Designing a minibinder against a bacterial glutathione transferase

This site on a glutathione transferase from Alphaproteobacteria posed a problem of mixed chemistry. Its helices offered greasy leucine, isoleucine and valine side chains, but these lay among arginines, glutamates and serines. A binder had to cover the nonpolar surface while finding suitable partners for the polar groups it drew away from water.

The target sequence: MIELFGSDYSVYVRSARLTLEEKGIDYTLCPIDVFAPGGPPDSYLALNPFAKIPTLRHGTFVIYETGAILRYVDEQLEGPALQPDDIQVRARMNQILSILDAYAYSTLVWEIYVERVVKPRDGSAPDEVRISSAIGQARRIVTALEELTRSGPFLLGNQLTLADCHAASMMHLFQQAEEGALLLKSAPVLSRWLEMFRSRASFVKTAPTAGD

The starting binder, 72 residues long: SPEVDNMTPKELEIVTEIAEAAGRRLLARFKAEKDPGRKEYLRSAMREQLKILSQYAGEDNEVIQELKKYSA

Co-folded model of the target and the binder:
Amino acid sequence: MIELFGSDYSVYVRSARLTLEEKGIDYTLCPIDVFAPGGPPDSYLALNPFAKIPTLRHGTFVIYETGAILRYVDEQLEGPALQPDDIQVRARMNQILSILDAYAYSTLVWEIYVERVVKPRDGSAPDEVRISSAIGQARRIVTALEELTRSGPFLLGNQLTLADCHAASMMHLFQQAEEGALLLKSAPVLSRWLEMFRSRASFVKTAPTAGD
Amino acid sequence: SPEVDNMTPKELEIVTEIAEAAGRRLLARFKAEKDPGRKEYLRSAMREQLKILSQYAGEDNEVIQELKKYSA
């Protein structure tokens, strides 16, 4: 039994859900609200000392950190391989995963998507200077990903990899901000990839209930 | 600037458009705001936005001219 602890609105949780779906693995999404008053329950802190989502439990084995989860799912569970056999292609996969964790999550999701899309939904004004200050880095991230992306159909060519599963969740949110949509016009290969990936059954099945 | 030197003309057009739109939104909020404290906060934000937009556009830019006028 695979239990995935998290919330359907989280980009990192969606990355894990996309990976499980592309492997054809049945799992249970166990709800954890990390924004609950007082934080998540003590029973969750026993599984993840950093109080973050996702955490995956496979029988008695418990693992947190999205990158570790994605690789465990791919290597331990049945289904199509999501990591390239070629060492240099796998290095490109890992390079993209690192860019996503080190730069894309904070810049594209928090500094741009949350400010432009989420805050107004909650009645708060976007921090326009925060968004504008992030645009230079957002451009560098988009350009770097465009240069690293092959002509398709997937980010690294003909094989769907963990890079696709992890990038799609973040880039989908980024695209919903008008700034993200505009910047993606300068990245035609990445834009075409995102349009294709959003049509996959895995992406449709993992859509959050709130419609993001 | 070093940032501009590393941009294609298309990229520069896009980042300029984004920065102009942010400036226009700040200008609109400033003009509508009646509370002196919030109005002063918005004036400070417009000064910061002017610095950002000036990285991408020159003195003849309409939004730069507006930001200078209302953030003075």

All structures and binding effects described here came from computation rather than laboratory measurement.

The binder started with its second helix against the target's Ile135, Leu182, Leu183 and nearby charged residues, and its third against Val129, Ser132 and Ser133. Each variant was compared with the parent sequence, meaning the best design up to that point.

In the E11K/L26M variant, the binder's predicted hold on the target was far weaker. Binder Glu11 had formed a salt bridge with target Arg139 and a hydrogen bond with Thr143, while Leu26 had rested against target Glu128. The variant could not be placed reliably, so its new contacts were unknown. Lysine beside an arginine was a plausible source of repulsion, though the methionine might have contributed.

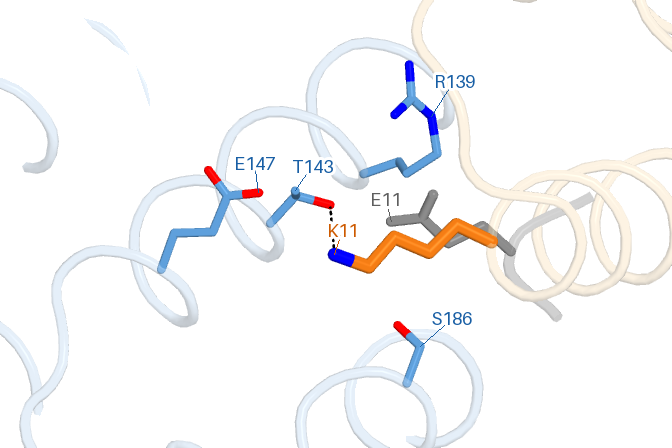
E11K near target Arg139 and Thr143, with the old side chain gray, the new one orange and target residues blue. Here and below, any dashes link polar atoms that lie close in one sampled model; the discussion ignores those that don't recur across predictions.

The L26R/I52H variant was also predicted to be a far weaker binder than the parent sequence. Leu26 had covered part of target Glu128, and Ile52, in the third helix, had lain across Ser132 and Ser133. Again no trustworthy arrangement emerged. Both edits swapped aliphatic side chains for polar ones, which may have spoiled the fit.

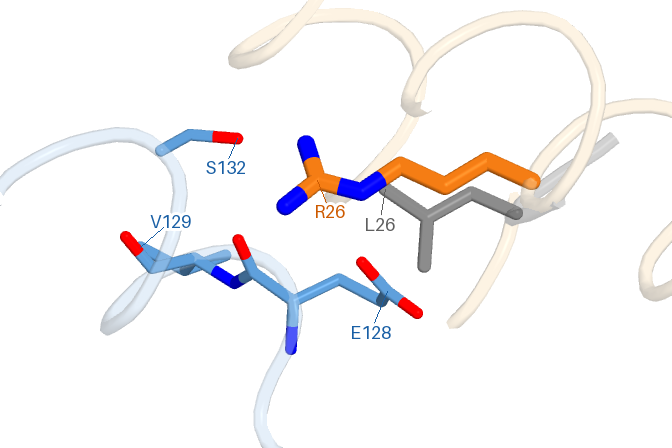
L26R beside target Glu128, Val129 and Ser132.

The binder with K10E/A45K was predicted to outbind the parent sequence. Ala45 had only grazed target Val129, whereas lysine's longer carbon chain settled against it. In the second helix, Lys10 had brushed target Ser186, and Glu10 brushed both Ser186 and Lys185. Better coverage of the valine or a friendlier charge near Lys185 could have explained the gain. Both edits were carried forward.

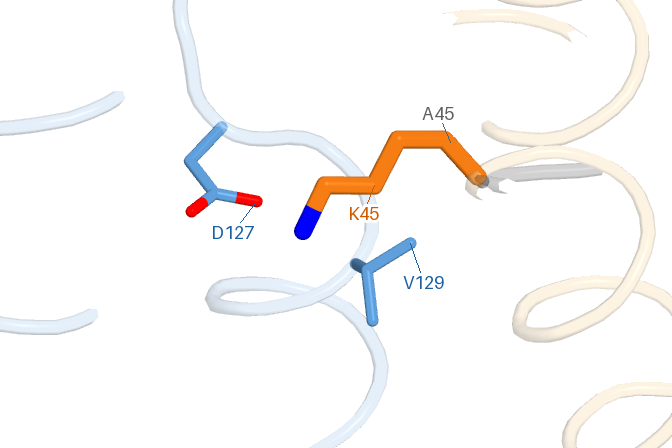
A45K with target Asp127 and Val129.

The E48K/Q49M variant was expected to lose affinity. Lys48 leaned on target Val129 just as Glu48 had. Met49 still touched target Ser132 but gave up the hydrogen bond made by glutamine's amide. That loss may have outweighed a new contact between binder Ala22 and target Glu128.

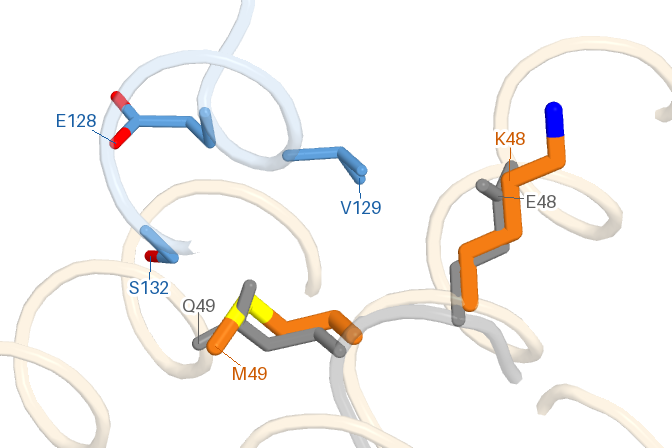
Q49M and E48K near target Glu128, Val129 and Ser132.

For F30Y/E48K, essentially no effect on affinity was predicted, and the parent sequence stayed. Neither phenylalanine nor tyrosine at binder position 30 engaged the target consistently, and Lys48 again kept the Val129 contact. Position 48 seemed to tolerate either charge, which made Q49M the likelier cause of the preceding loss.

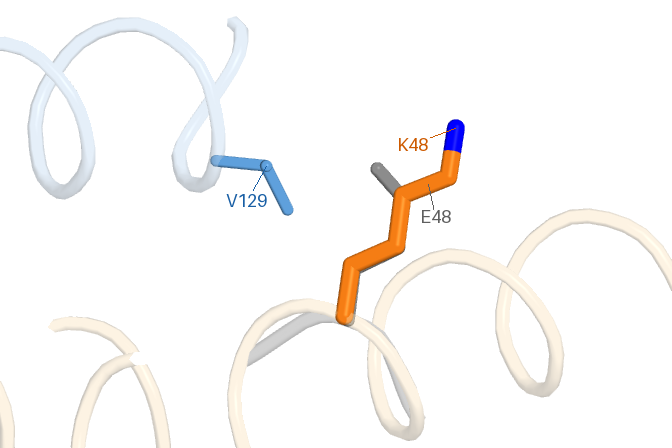
E48K next to target Val129.

In the K45Q/G58D variant, the modelled hold on the target was stronger. Gln45 preserved lysine's contact with target Val129 and added a hydrogen bond to Asp127, suiting a spot where nonpolar and acidic groups lay close together. Binder position 58, in a loop, had no lasting contact before or after. The new bond was an appealing explanation, but it was not isolated, and both edits entered the parent sequence.

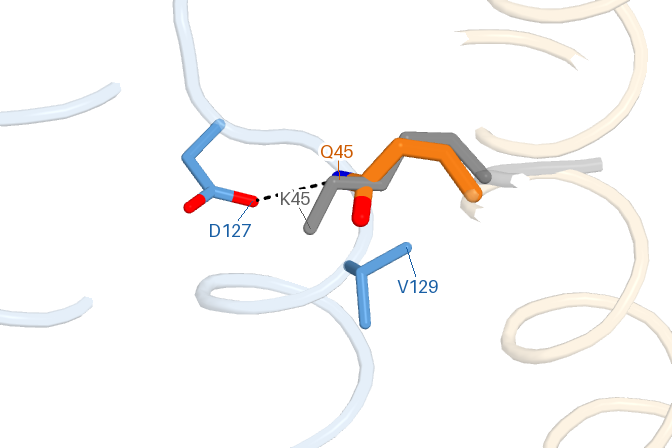
K45Q alongside target Asp127 and Val129.

The E11Q/Q45L variant was about the same as the parent sequence in predicted binding and was not adopted. Gln11 exchanged the salt bridge for a hydrogen bond to target Arg139, still lying against it and still bonding to Thr143. Leu45 kept the Val129 contact without the bond to Asp127. Unless the edits offset each other, neither the charge at 11 nor that bond was essential.

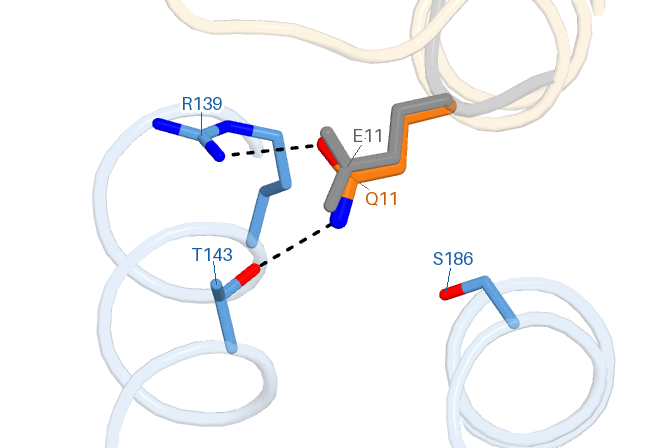
E11Q among target Arg139, Thr143 and Ser186.

The binder with E11Y/I18N was predicted to underperform the parent sequence by a wide margin. Ile18, in the second helix, had spanned target Ile135, Glu179 and Leu182, and Glu11 had engaged Arg139 and Thr143. The variant's position was too uncertain to assign contacts. An amide in the greasy patch, a bulky ring beside Arg139, or both could have been responsible.

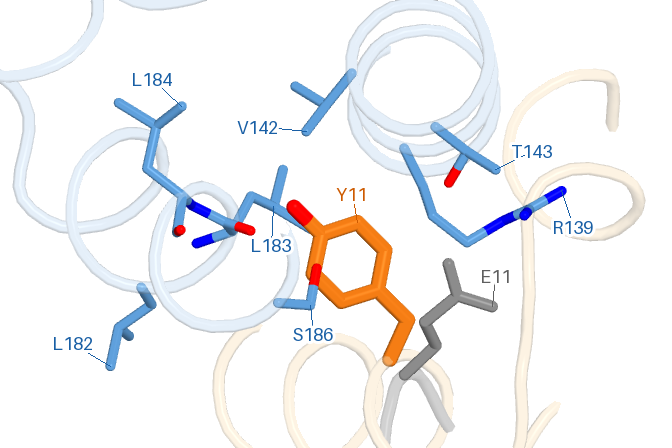
E11Y, overlaid on the earlier design's pose, near target Arg139, Thr143 and Leu183.

The A22I/I52V variant lost affinity in the prediction. Ile22 pressed against target Glu128 and Ser132, which alanine had only skimmed, but the shorter Val52 left Ser133 and scarcely reached Ser132. Binder Ile14 and Ile18 gained contacts with Ser186 and Leu183 respectively, while Arg25 lost its salt bridge to target Glu128. The added bulk may have disturbed that pairing, or the smaller valine may have left a gap.

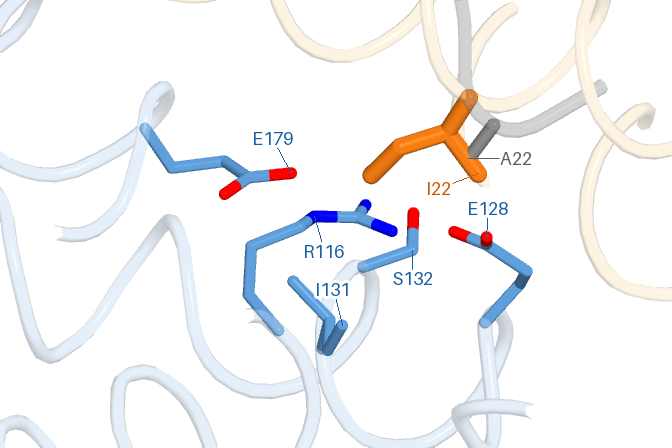
A22I near target Arg116, Glu128, Ser132 and Glu179.

The computed effect of N6S/R24K on affinity was negligible, and neither edit was kept. In the binder's first helix, Ser6 formed a hydrogen bond to target Arg139, which asparagine had merely brushed. Position 24 had no persistent contact with either side chain. The extra bond may have added little because water competes well at an exposed edge.

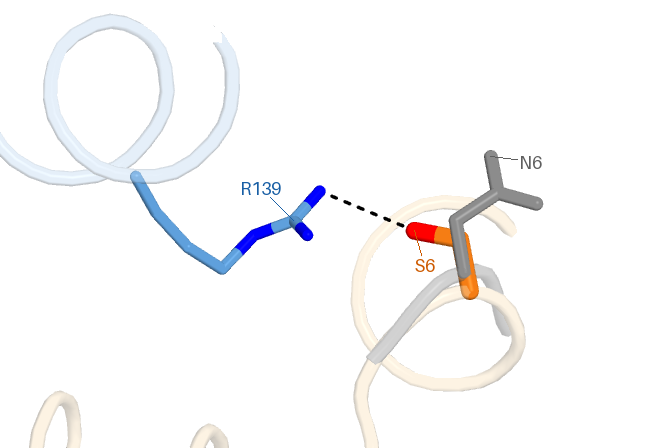
N6S beside target Arg139.

In the E3D/A19P variant, the predicted hold on the target was weaker. Asp3 retained the salt bridge to target Arg140, and Pro19 grazed Ser132 as alanine had. Elsewhere, binder Glu11 lost its close fit against Arg139 and its bond to Thr143, and Ile14 left Leu183, although Ile18 reached Leu183 and Ala22 reached Glu128. Proline cannot donate a backbone hydrogen bond, so it may have distorted the second helix.

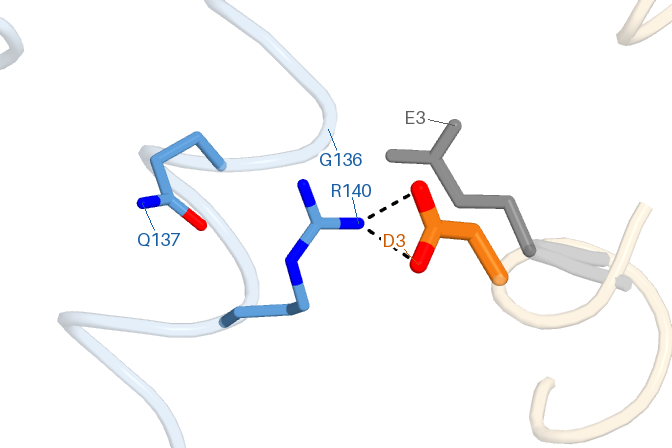
E3D with target Gly136, Gln137 and Arg140.

The V15Q/R25Y variant was modelled as a far weaker binder than the parent sequence. Val15 had sat against target Ile135, and Arg25 had formed salt bridges with Glu128 and Glu178 despite the nearby positive charge of target Arg116. No dependable complex was obtained. The edits removed both a nonpolar contact and a charge pairing, and either loss could have mattered.

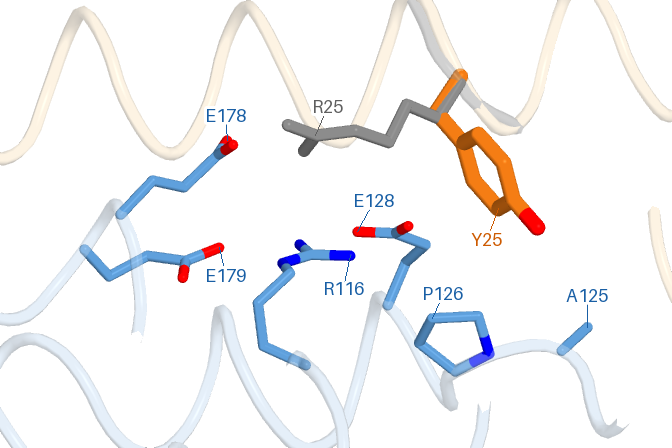
R25Y, overlaid on the earlier design's pose, near target Arg116, Glu128, Glu178 and Glu179.

The binder with V15S/M46L was expected to underperform the parent sequence. Ser15 made only glancing contact with target Ile135 and Arg139, and binder Glu11 lost its salt bridge. Position 46 stayed clear of the target with either residue. A small polar side chain probably covered Ile135 less well than valine had.

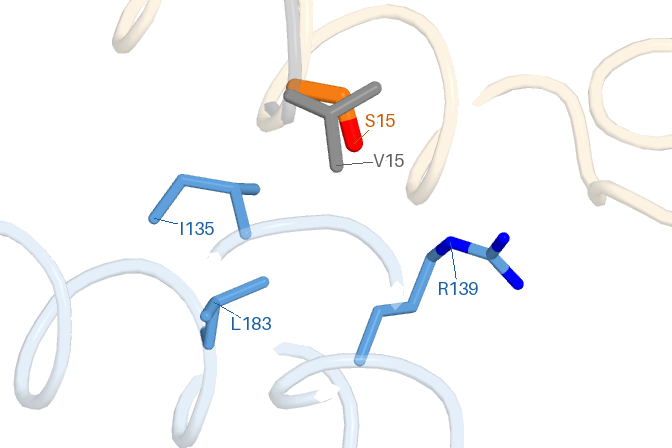
V15S near target Ile135, Arg139 and Leu183.

The I14E/E48Y variant was predicted to lose a great deal of affinity. Glu14 hydrogen bonded to target Ser186 but abandoned isoleucine's contacts with Leu182 and Leu183. Binder Ile18 picked up Leu183, while Glu11 lost its bond to Thr143. Since Tyr48 still met Val129, putting a carboxylate beside the leucines looked the likelier problem.

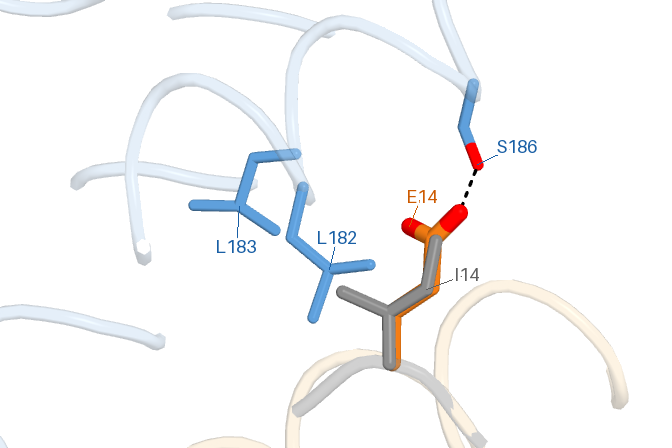
I14E with target Leu182, Leu183 and Ser186.

The predicted effect of R25Y/R29Q on affinity was strongly detrimental. Tyr25 still lay against target Glu128, but the salt bridges to Glu128 and Glu178 were gone. Farther along the second helix, Arg29 had hydrogen bonded to the backbone of target Pro126, and Gln29 found no regular partner. Both variants containing R25Y fared very poorly, suggesting that this acidic patch preferred a positive charge, though the edit was never tested alone.

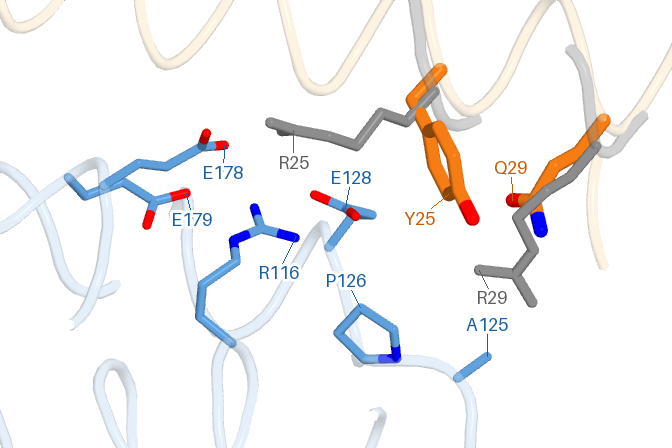
R25Y and R29Q near target Arg116, Pro126, Glu128 and Glu178.

The best design overall was the one produced by K45Q/G58D. It differed from the start by K10E/A45Q/G58D and was predicted to bind far better, with a confidently modelled interface.

Its sequence: SPEVDNMTPEELEIVTEIAEAAGRRLLARFKAEKDPGRKEYLRSQMREQLKILSQYADEDNEVIQELKKYSA

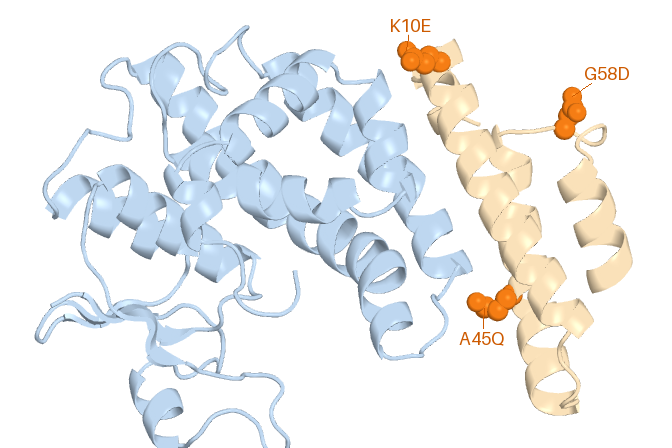
The whole final complex, with the target pale blue, the binder pale orange and side chains that differ from the start as orange spheres.

Although edits always came in pairs, the predictions favored a consistent pattern: aliphatic side chains at binder positions 14, 15 and 18 over target Ile135, Leu182 and Leu183, with Leu26 against Glu128 and Ile52 across Ser132 and Ser133. Around these, they favored glutamate or glutamine at 11 for Arg139 and Thr143, Arg25 for Glu128 and Glu178, Arg29 for the Pro126 backbone, and Gln49 for Ser132. Position 45 appeared to need enough length to reach Val129, while 48 accepted either charge. The changes to avoid were polar replacements at the aliphatic positions, lysine or tyrosine at 11, loss of the arginine at 25, proline within the second helix, and added bulk at 22 combined with a shorter side chain at 52.